# Minibinder mutations against the Hpt protein from Desulfovibrionaceae

Target sequence: MGLKIVERIDKDLQVLIPGFMDITHKEIKDLEQALVLGDMSVAARIGHNIKGSALNYGFVHLGDIGRRIESSAAQNRHKKVQAELEMLKDYVDRVEVTFV

Starting binder sequence: SKKLIYRLFRYMAKLLMKFSDRLKRILKEAAGIGPDDDDEEVEYSEELMVKVLKALDTLDIKDEHVKLTIKKMKEADKEDKKLN

Here is the predicted structure of the unmutated complex.
């Protein structure tokens, strides 16, 4: 799918969205580093944090990615975590936020 | 902008209630909610916001989303007072 990924976010949270995306970009960089070091414990923690924060904001698709990263990292599935990282990067490029 | 401050505070309260026992206790104490009353929603007031922000300033908060929400609440409060 080359189309936009739509997230429906509470209008009240609009002021937080730029900062939320900055944090997500930082989490991507931290996850890259964890994979370079082979540190699946850190990767799982990052996935857990992405899942929790995404669900609190209402980012449903991002939450699913975070959950898969957490699960794959907890199972020491390095290649799977790498694939999910690529999906996370693609998600950030394609995400479109609409406010409800 | 008082509507914005109210909505950010409600979000912060939800975040604090779910994040850690220490932060949950701070919110409950400031709101006058008992330690065993987890289902009660926190009602916004400016007095409550001030109490919560002061209590949070004494903590080394590491959660980036909590810090972001506090920062935006403080910014919104400052802008509201500048206009009023």
């Amino acid at each position: 799918m080359g189309l936009k990924i739509v997230e429906r976010i509470d209008k009240d949270l609009q002021v937080l969205i730029p900062g939320f995306m900055d944090i997500t970009h930082k989490e991507i960089k931290d996850l890259e580093q964890a994979l370079v070091l082979g540190d699946m414990s850190v990767a799982a923690r990052i996935g857990h944090n992405i899942k929790g924060s995404a669900l609190n904001y209402g980012f449903v698709h991002l939450g699913d990615i975070g959950r898969r990263i957490e699960s794959s990292a907890a199972q020491n599935r390095h290649k799977k975590v790498q694939a999910e990282l690529e999906m996370l990067k693609d998600y950030v490029d394609r995400v479109e936020v609409t406010f409800v | 902008s008082k509507k914005l401050i109210y909505r950010l505070f409600r979000y912060m309260a939800k975040l604090l209630m779910k994040f850690s026992d220490r932060l949950k206790r701070i919110l409950k104490e400031a709101a006058g909610i008992g330690p065993d009353d987890d289902d009660e929603e926190v009602e916004y007031s400016e007095e409550l916001m001030v109490k919560v922000l002061k209590a949070l300033d004494t903590l080394d908060i590491k959660d980036e989303h909590v810090k972001l929400t506090i920062k935006k609440m403080k910014e919104a409060d400052k802008e509201d007072k500048k206009l009023n």

Nothing here was measured; every structure and every outcome was computed.

## Step 1: Leucine 68 to arginine

Predicted binding worsened with leucine 68 to arginine. On binder helix 4, Leu68 had rested against target Leu16 and Gly19. The variant could not be placed reliably, probably because a long, charged side chain suited this nonpolar patch poorly.

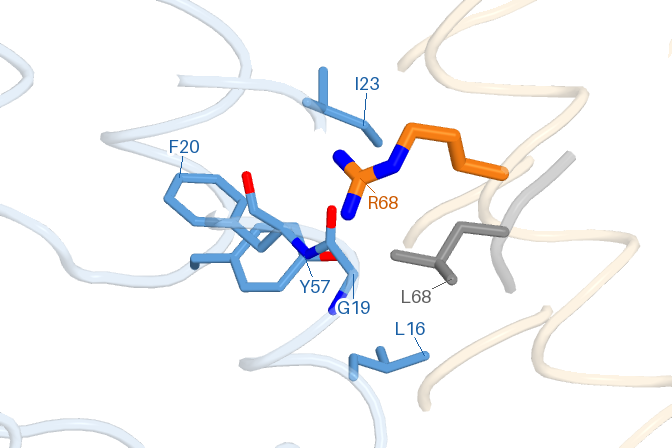
Leucine 68 (gray) to arginine (orange), overlaid on the earlier pose, with target Leu16, Gly19, Phe20, Ile23 and Tyr57 in blue. Dashes in these pictures mark polar contacts in a single prediction; the text follows the consensus of the predictions, so the two can differ.

## Step 2: Histidine 65 to phenylalanine

Modelled affinity fell after histidine 65 to phenylalanine. His65, on binder helix 4, had touched target Phe20, Ile23 and Tyr57 and hydrogen-bonded to Ser53. Phenylalanine kept a ring but lacked the nitrogens for that bond, and no dependable pose emerged.

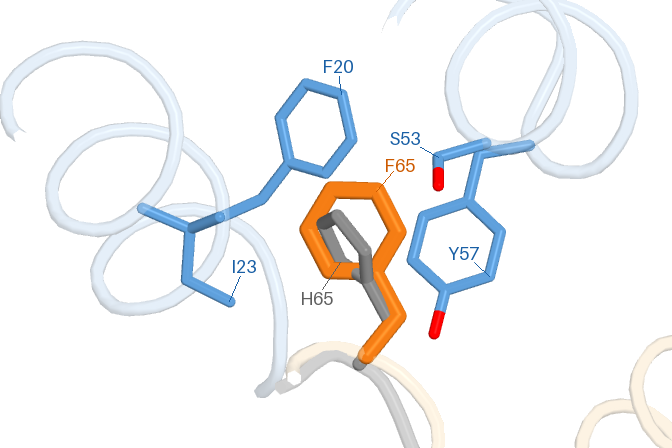
Histidine 65 to phenylalanine, with target Phe20, Ile23, Ser53 and Tyr57.

## Step 3: Arginine 7 to histidine

Arginine 7 to histidine left the binder's predicted hold looser. Arg7, on binder helix 1, had formed a salt bridge with target Asp12. Shorter and mostly uncharged, histidine was an unlikely substitute in that pairing, and the variant's placement was uncertain.

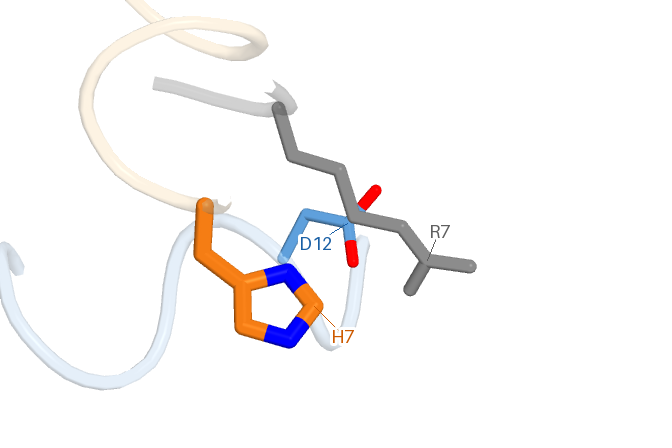
Arginine 7 to histidine, with target Asp12.

## Step 4: Lysine 72 to methionine

In the calculations, lysine 72 to methionine appeared to compromise binding. Lys72, on binder helix 4, had leaned on target Leu16. Methionine would ordinarily suit such a neighbour, yet no reliable complex resulted, so that contact did not explain the loss.

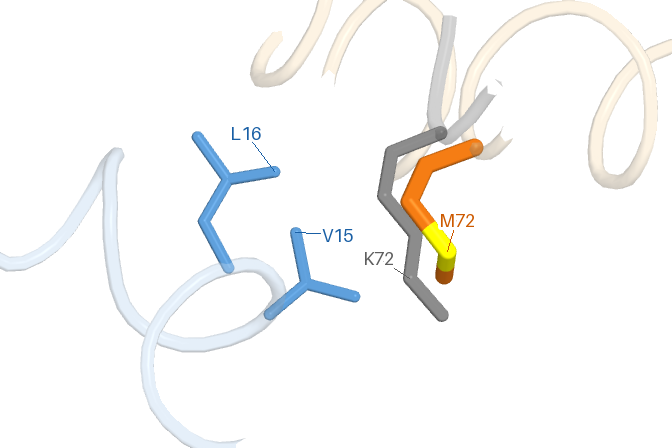
Lysine 72 to methionine, with target Val15 and Leu16.

## Step 5: Histidine 65 to methionine

Computed binding worsened with histidine 65 to methionine. The variant had no well-defined pose. Like phenylalanine, methionine offered nonpolar surface to target Phe20 and Ile23 but no good partner for Ser53, suggesting that packing alone was insufficient.

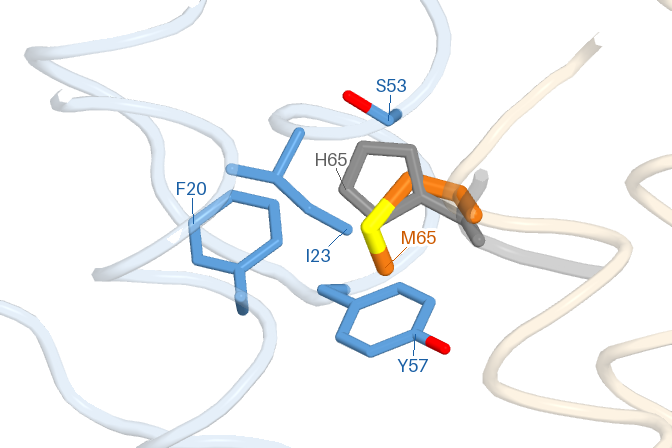
Histidine 65 to methionine, with target Phe20, Ile23, Ser53 and Tyr57.

## Step 6: Lysine 72 to leucine

Predicted affinity dropped after lysine 72 to leucine. As with methionine, a hydrophobic replacement beside target Leu16 left the pose unresolved. Lysine's charge or reach may have mattered, and the starting sequence remained the working design.

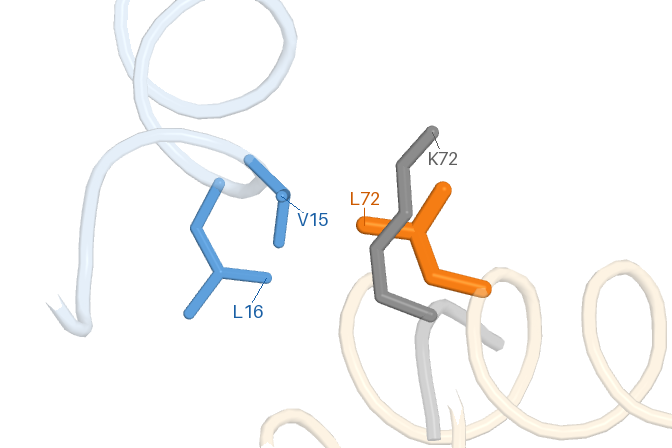
Lysine 72 to leucine, with target Val15 and Leu16.

## Step 7: Aspartate 77 to tyrosine

Aspartate 77 to tyrosine made the modelled hold far tighter, and the variant became the working design. Neither side chain at this helix 4 position touched the target consistently, so the effect was presumably indirect.

The contact changes lay on helix 1. Binder Leu15 gained packing against target Asn56 and Tyr57, and binder Tyr11 traded target Leu13 for Asp12. Binder Leu8 lost target Leu16, while binder Arg7 stopped packing against target Asp12 but kept its salt bridge. How the mutation caused these shifts was unclear.

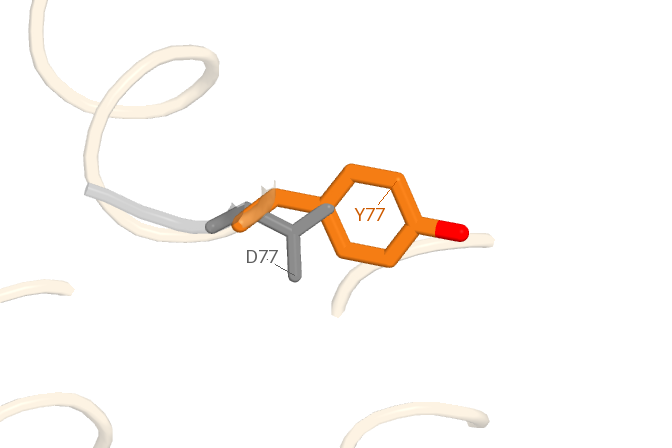
Aspartate 77 to tyrosine, with no target residue close enough to draw.

## Step 8: Phenylalanine 19 to lysine

In the predictions, phenylalanine 19 to lysine appeared to compromise binding severely. Phe19, on helix 1 of the working design, had lain against target Ser53 and Asn56. Lysine gave no credible pose, perhaps because a flexible, charged chain could not cover that surface as a flat ring had.

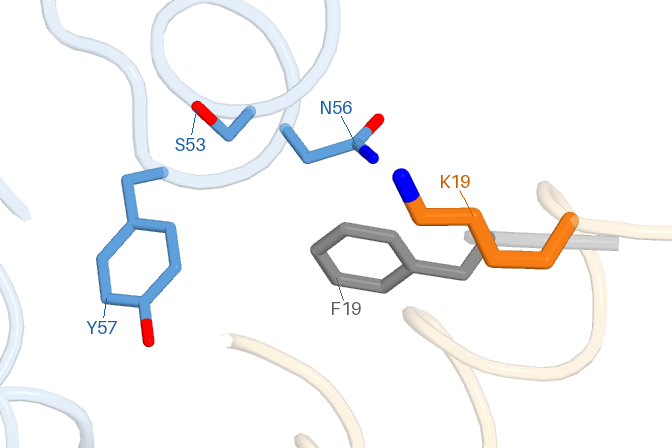
Phenylalanine 19 to lysine, with target Ser53, Asn56 and Tyr57.

## Step 9: Lysine 18 to glycine

Predicted binding worsened sharply with lysine 18 to glycine. Lys18, on binder helix 1, had touched target Asn56 and hydrogen-bonded to its backbone. Glycine removed the side chain and may also have destabilized the helix; the variant's position was uncertain.

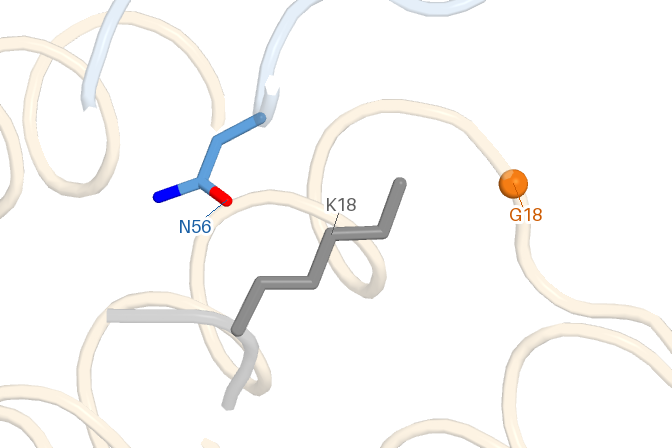
Lysine 18 to glycine, overlaid on the earlier pose, with target Asn56.

## Step 10: Phenylalanine 19 to tyrosine

Computed affinity was greatly reduced after phenylalanine 19 to tyrosine. An added hydroxyl was enough to leave the pose unresolved. Although target Ser53 and Asn56 were polar, the site may have had no room or suitably placed partner for this group.

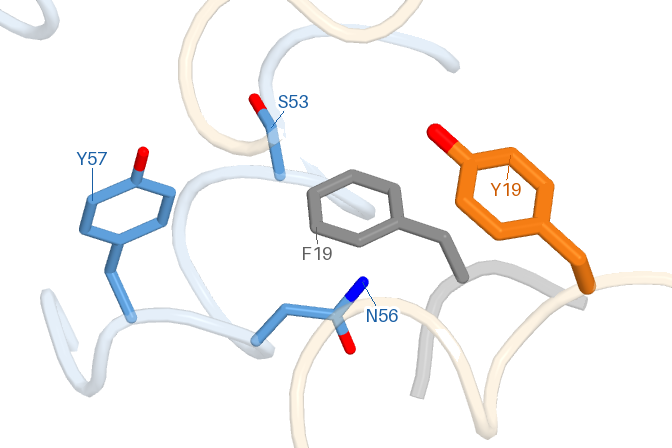
Phenylalanine 19 to tyrosine, overlaid on the earlier pose, with target Ser53, Asn56 and Tyr57.

## Step 11: Histidine 65 to asparagine

Histidine 65 to asparagine left the predicted hold far looser, with no reliable placement. Asparagine could form hydrogen bonds but had no ring to set against target Phe20, Ile23 and Tyr57. Taken with phenylalanine and methionine, this suggested that the position needed both ring packing and the bond to target Ser53.

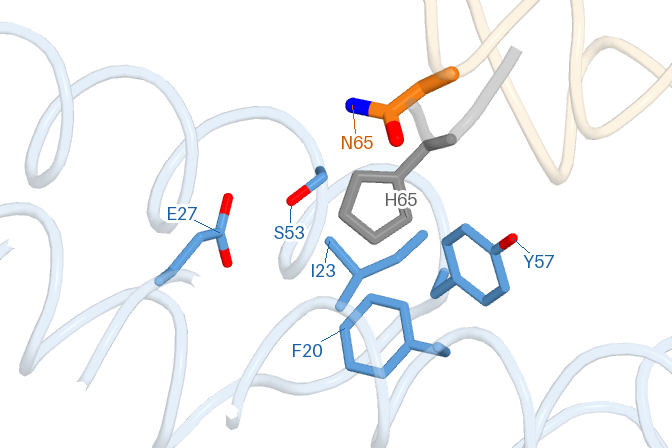
Histidine 65 to asparagine, overlaid on the earlier pose, with target Phe20, Ile23, Glu27, Ser53 and Tyr57.

## Step 12: Arginine 7 to leucine

As modelled, arginine 7 to leucine appeared to weaken binding greatly, and the pose became doubtful. Leucine removed a positive charge near target Lys11 but also gave up the salt bridge to target Asp12. That attraction apparently outweighed the repulsion, consistent with the histidine result.

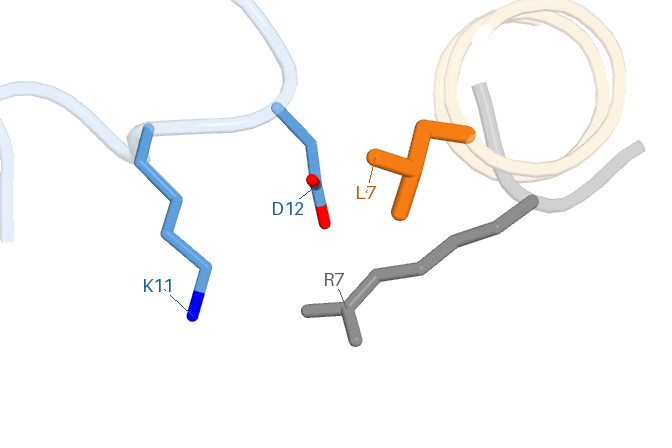
Arginine 7 to leucine, overlaid on the earlier pose, with target Lys11 and Asp12.

## Step 13: Leucine 8 to isoleucine

Predicted binding improved with leucine 8 to isoleucine, which joined Tyr77 in the working design. On binder helix 1, Leu8 had rested against target Val15, whereas Ile8 only grazed target Asp12. Branching nearer the backbone may have fitted better, but the contacts did not explain the gain.

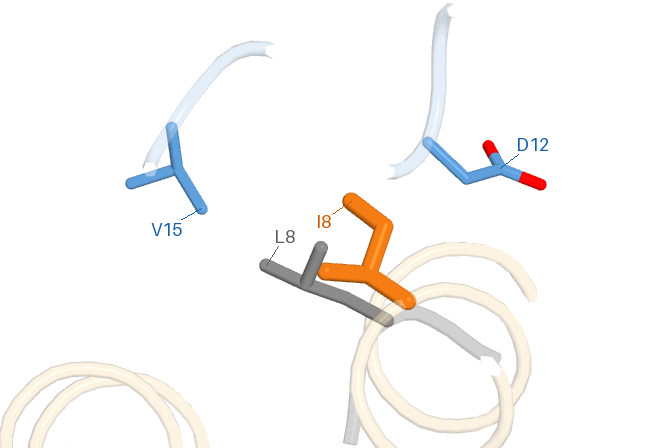
Leucine 8 to isoleucine, with target Asp12 and Val15.

## Step 14: Lysine 18 to glycine

Modelled affinity fell after lysine 18 to glycine in the new working design. Gly18 lost lysine's hydrogen bond and merely brushed target Asn56, and binder Thr69 parted from target Leu16. However, the backbone of binder Leu15 bonded to Asn56, and binder Ile8 settled against target Asp12, possibly making this loss milder than in step 9.

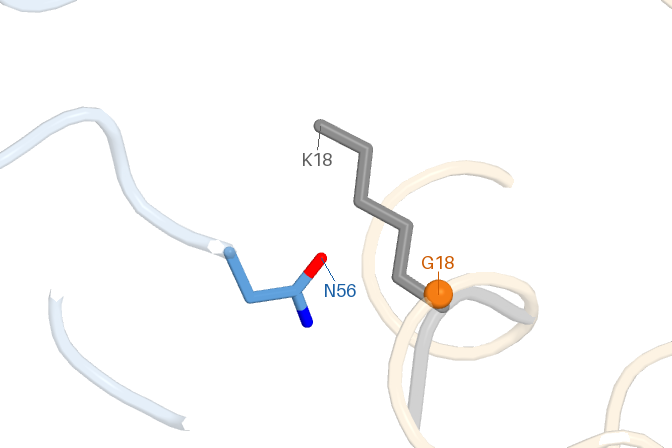
Lysine 18 to glycine, with target Asn56.

## Step 15: Phenylalanine 19 to glutamate

Phenylalanine 19 to glutamate left the computed hold much looser, without a trustworthy pose. Both positive and negative side chains had now fared badly beside target Ser53 and Asn56, pointing to lost nonpolar packing or the cost of burying a polar group.

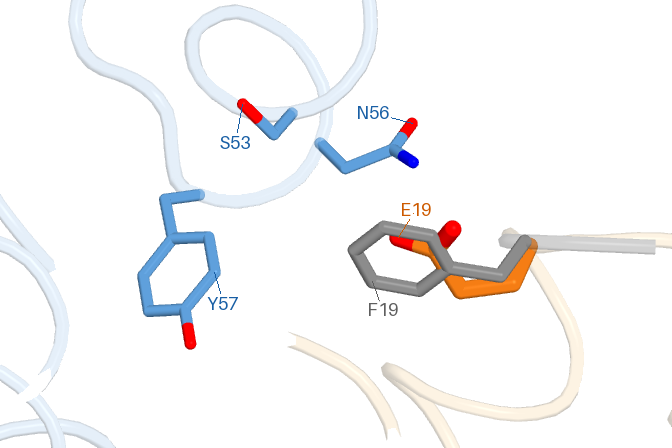
Phenylalanine 19 to glutamate, overlaid on the earlier pose, with target Ser53, Asn56 and Tyr57.

## Step 16: Phenylalanine 19 to asparagine

In the calculations, phenylalanine 19 to asparagine appeared to damage binding badly. Even a neutral amide gave no dependable complex. Every replacement had been more polar than phenylalanine, suggesting that the surface at target Ser53 and Asn56 preferred a nonpolar cover.

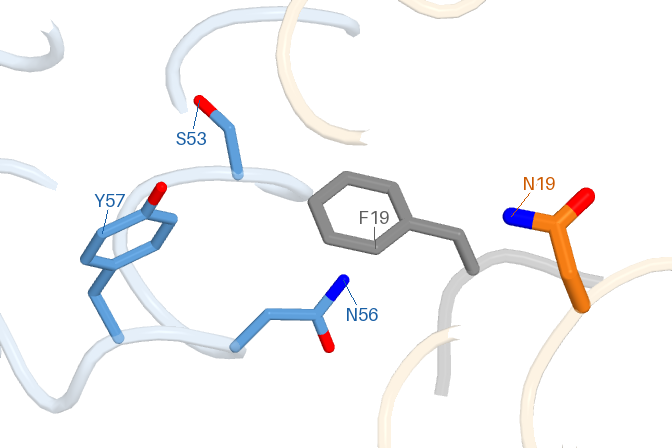
Phenylalanine 19 to asparagine, with target Ser53, Asn56 and Tyr57.

## Step 17: Lysine 18 to methionine

Predicted binding worsened greatly with lysine 18 to methionine. Met18 still lay against target Asn56 but lost the hydrogen bond to its backbone. Binder Tyr11 gained a hydrogen bond to target Asp10 and contact with Leu13, while binder Thr69 lost target Leu16. As with glycine, the missing amino group was a likely cause.

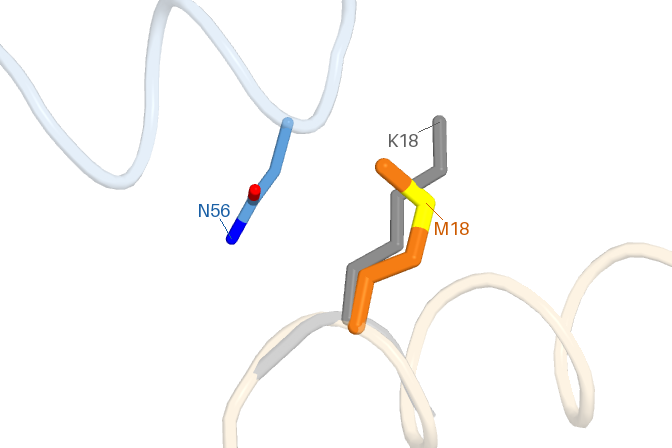
Lysine 18 to methionine, with target Asn56.

## Step 18: Tyrosine 11 to lysine

Computed affinity rose greatly after tyrosine 11 to lysine, and the mutation entered the working design. On binder helix 1, Tyr11 had touched target Asp10 and Asp12 without balancing their charge. Lysine kept those contacts, formed salt bridges with both aspartates and reached target Leu13, while binder Ile8 closed against Asp12. Matching this acidic patch with a positive charge probably drove the gain.

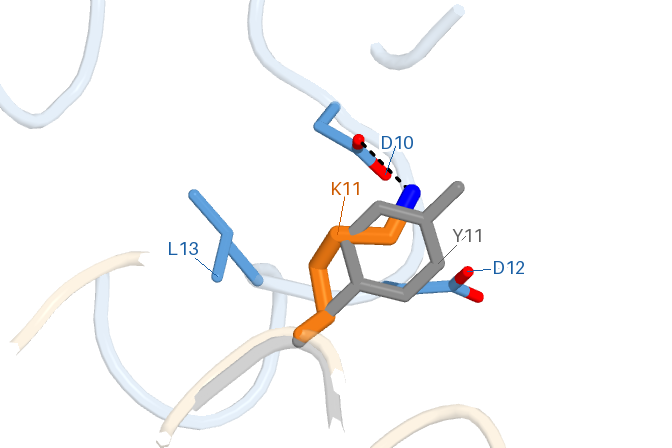
Tyrosine 11 to lysine, with target Asp10, Asp12 and Leu13.

## Step 19: Lysine 11 to arginine

Changing binder lysine 11 to arginine left the predicted hold about as it was. Arg11 still touched target Asp10, Asp12 and Leu13 but formed a salt bridge only with Asp10, and binder Lys18 lost its hydrogen bond to target Asn56. The retained positive charge may have sufficed. The working design kept lysine.

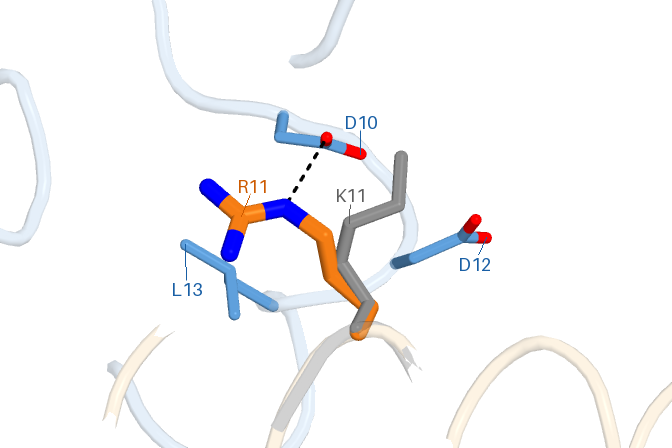
Binder lysine 11 to arginine, with target Asp10, Asp12 and Leu13.

## The best design and what this target wanted

The best design combined aspartate 77 to tyrosine, leucine 8 to isoleucine and tyrosine 11 to lysine. It was predicted to bind far better than the start, with a confidently modelled interface.

Final binder sequence: SKKLIYRIFRKMAKLLMKFSDRLKRILKEAAGIGPDDDDEEVEYSEELMVKVLKALDTLDIKDEHVKLTIKKMKEAYKEDKKLN

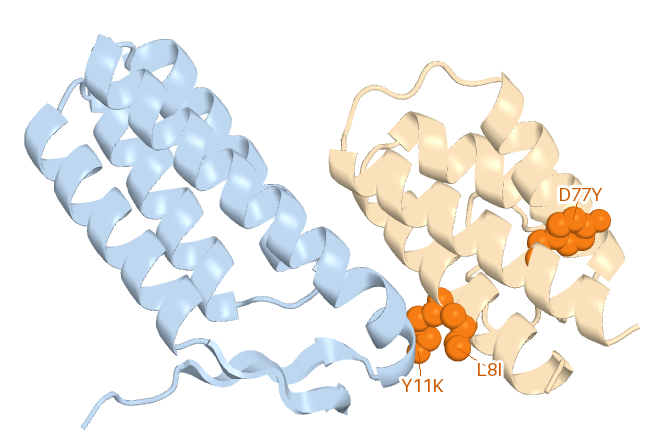
The final complex, with the target pale blue, the binder pale orange and side chains differing from the start as orange spheres.

On binder helix 1, the predictions favored positive charge facing the target's acidic patch: arginine at position 7 for Asp12, and lysine or arginine at 11 beside Asp10 and Asp12. They also favored Lys18 for the backbone of target Asn56, Phe19 over target Ser53 and Asn56, and isoleucine over leucine at 8.

On binder helix 4, they favored His65 for ring packing and a hydrogen bond to target Ser53, nonpolar Leu68 against target Leu16, Gly19 and Ile23, and Lys72 along target Val15 and Leu16. Tyrosine was preferred to aspartate at 77 despite making no steady contact. Binder Met12, Leu15, Glu64 and Thr69 completed the interface but were not varied.

The predictions disfavored removing the charge at binder positions 7, 18 or 72, adding polarity at 19, putting arginine at 68, or giving up either the ring or the hydrogen bond at 65.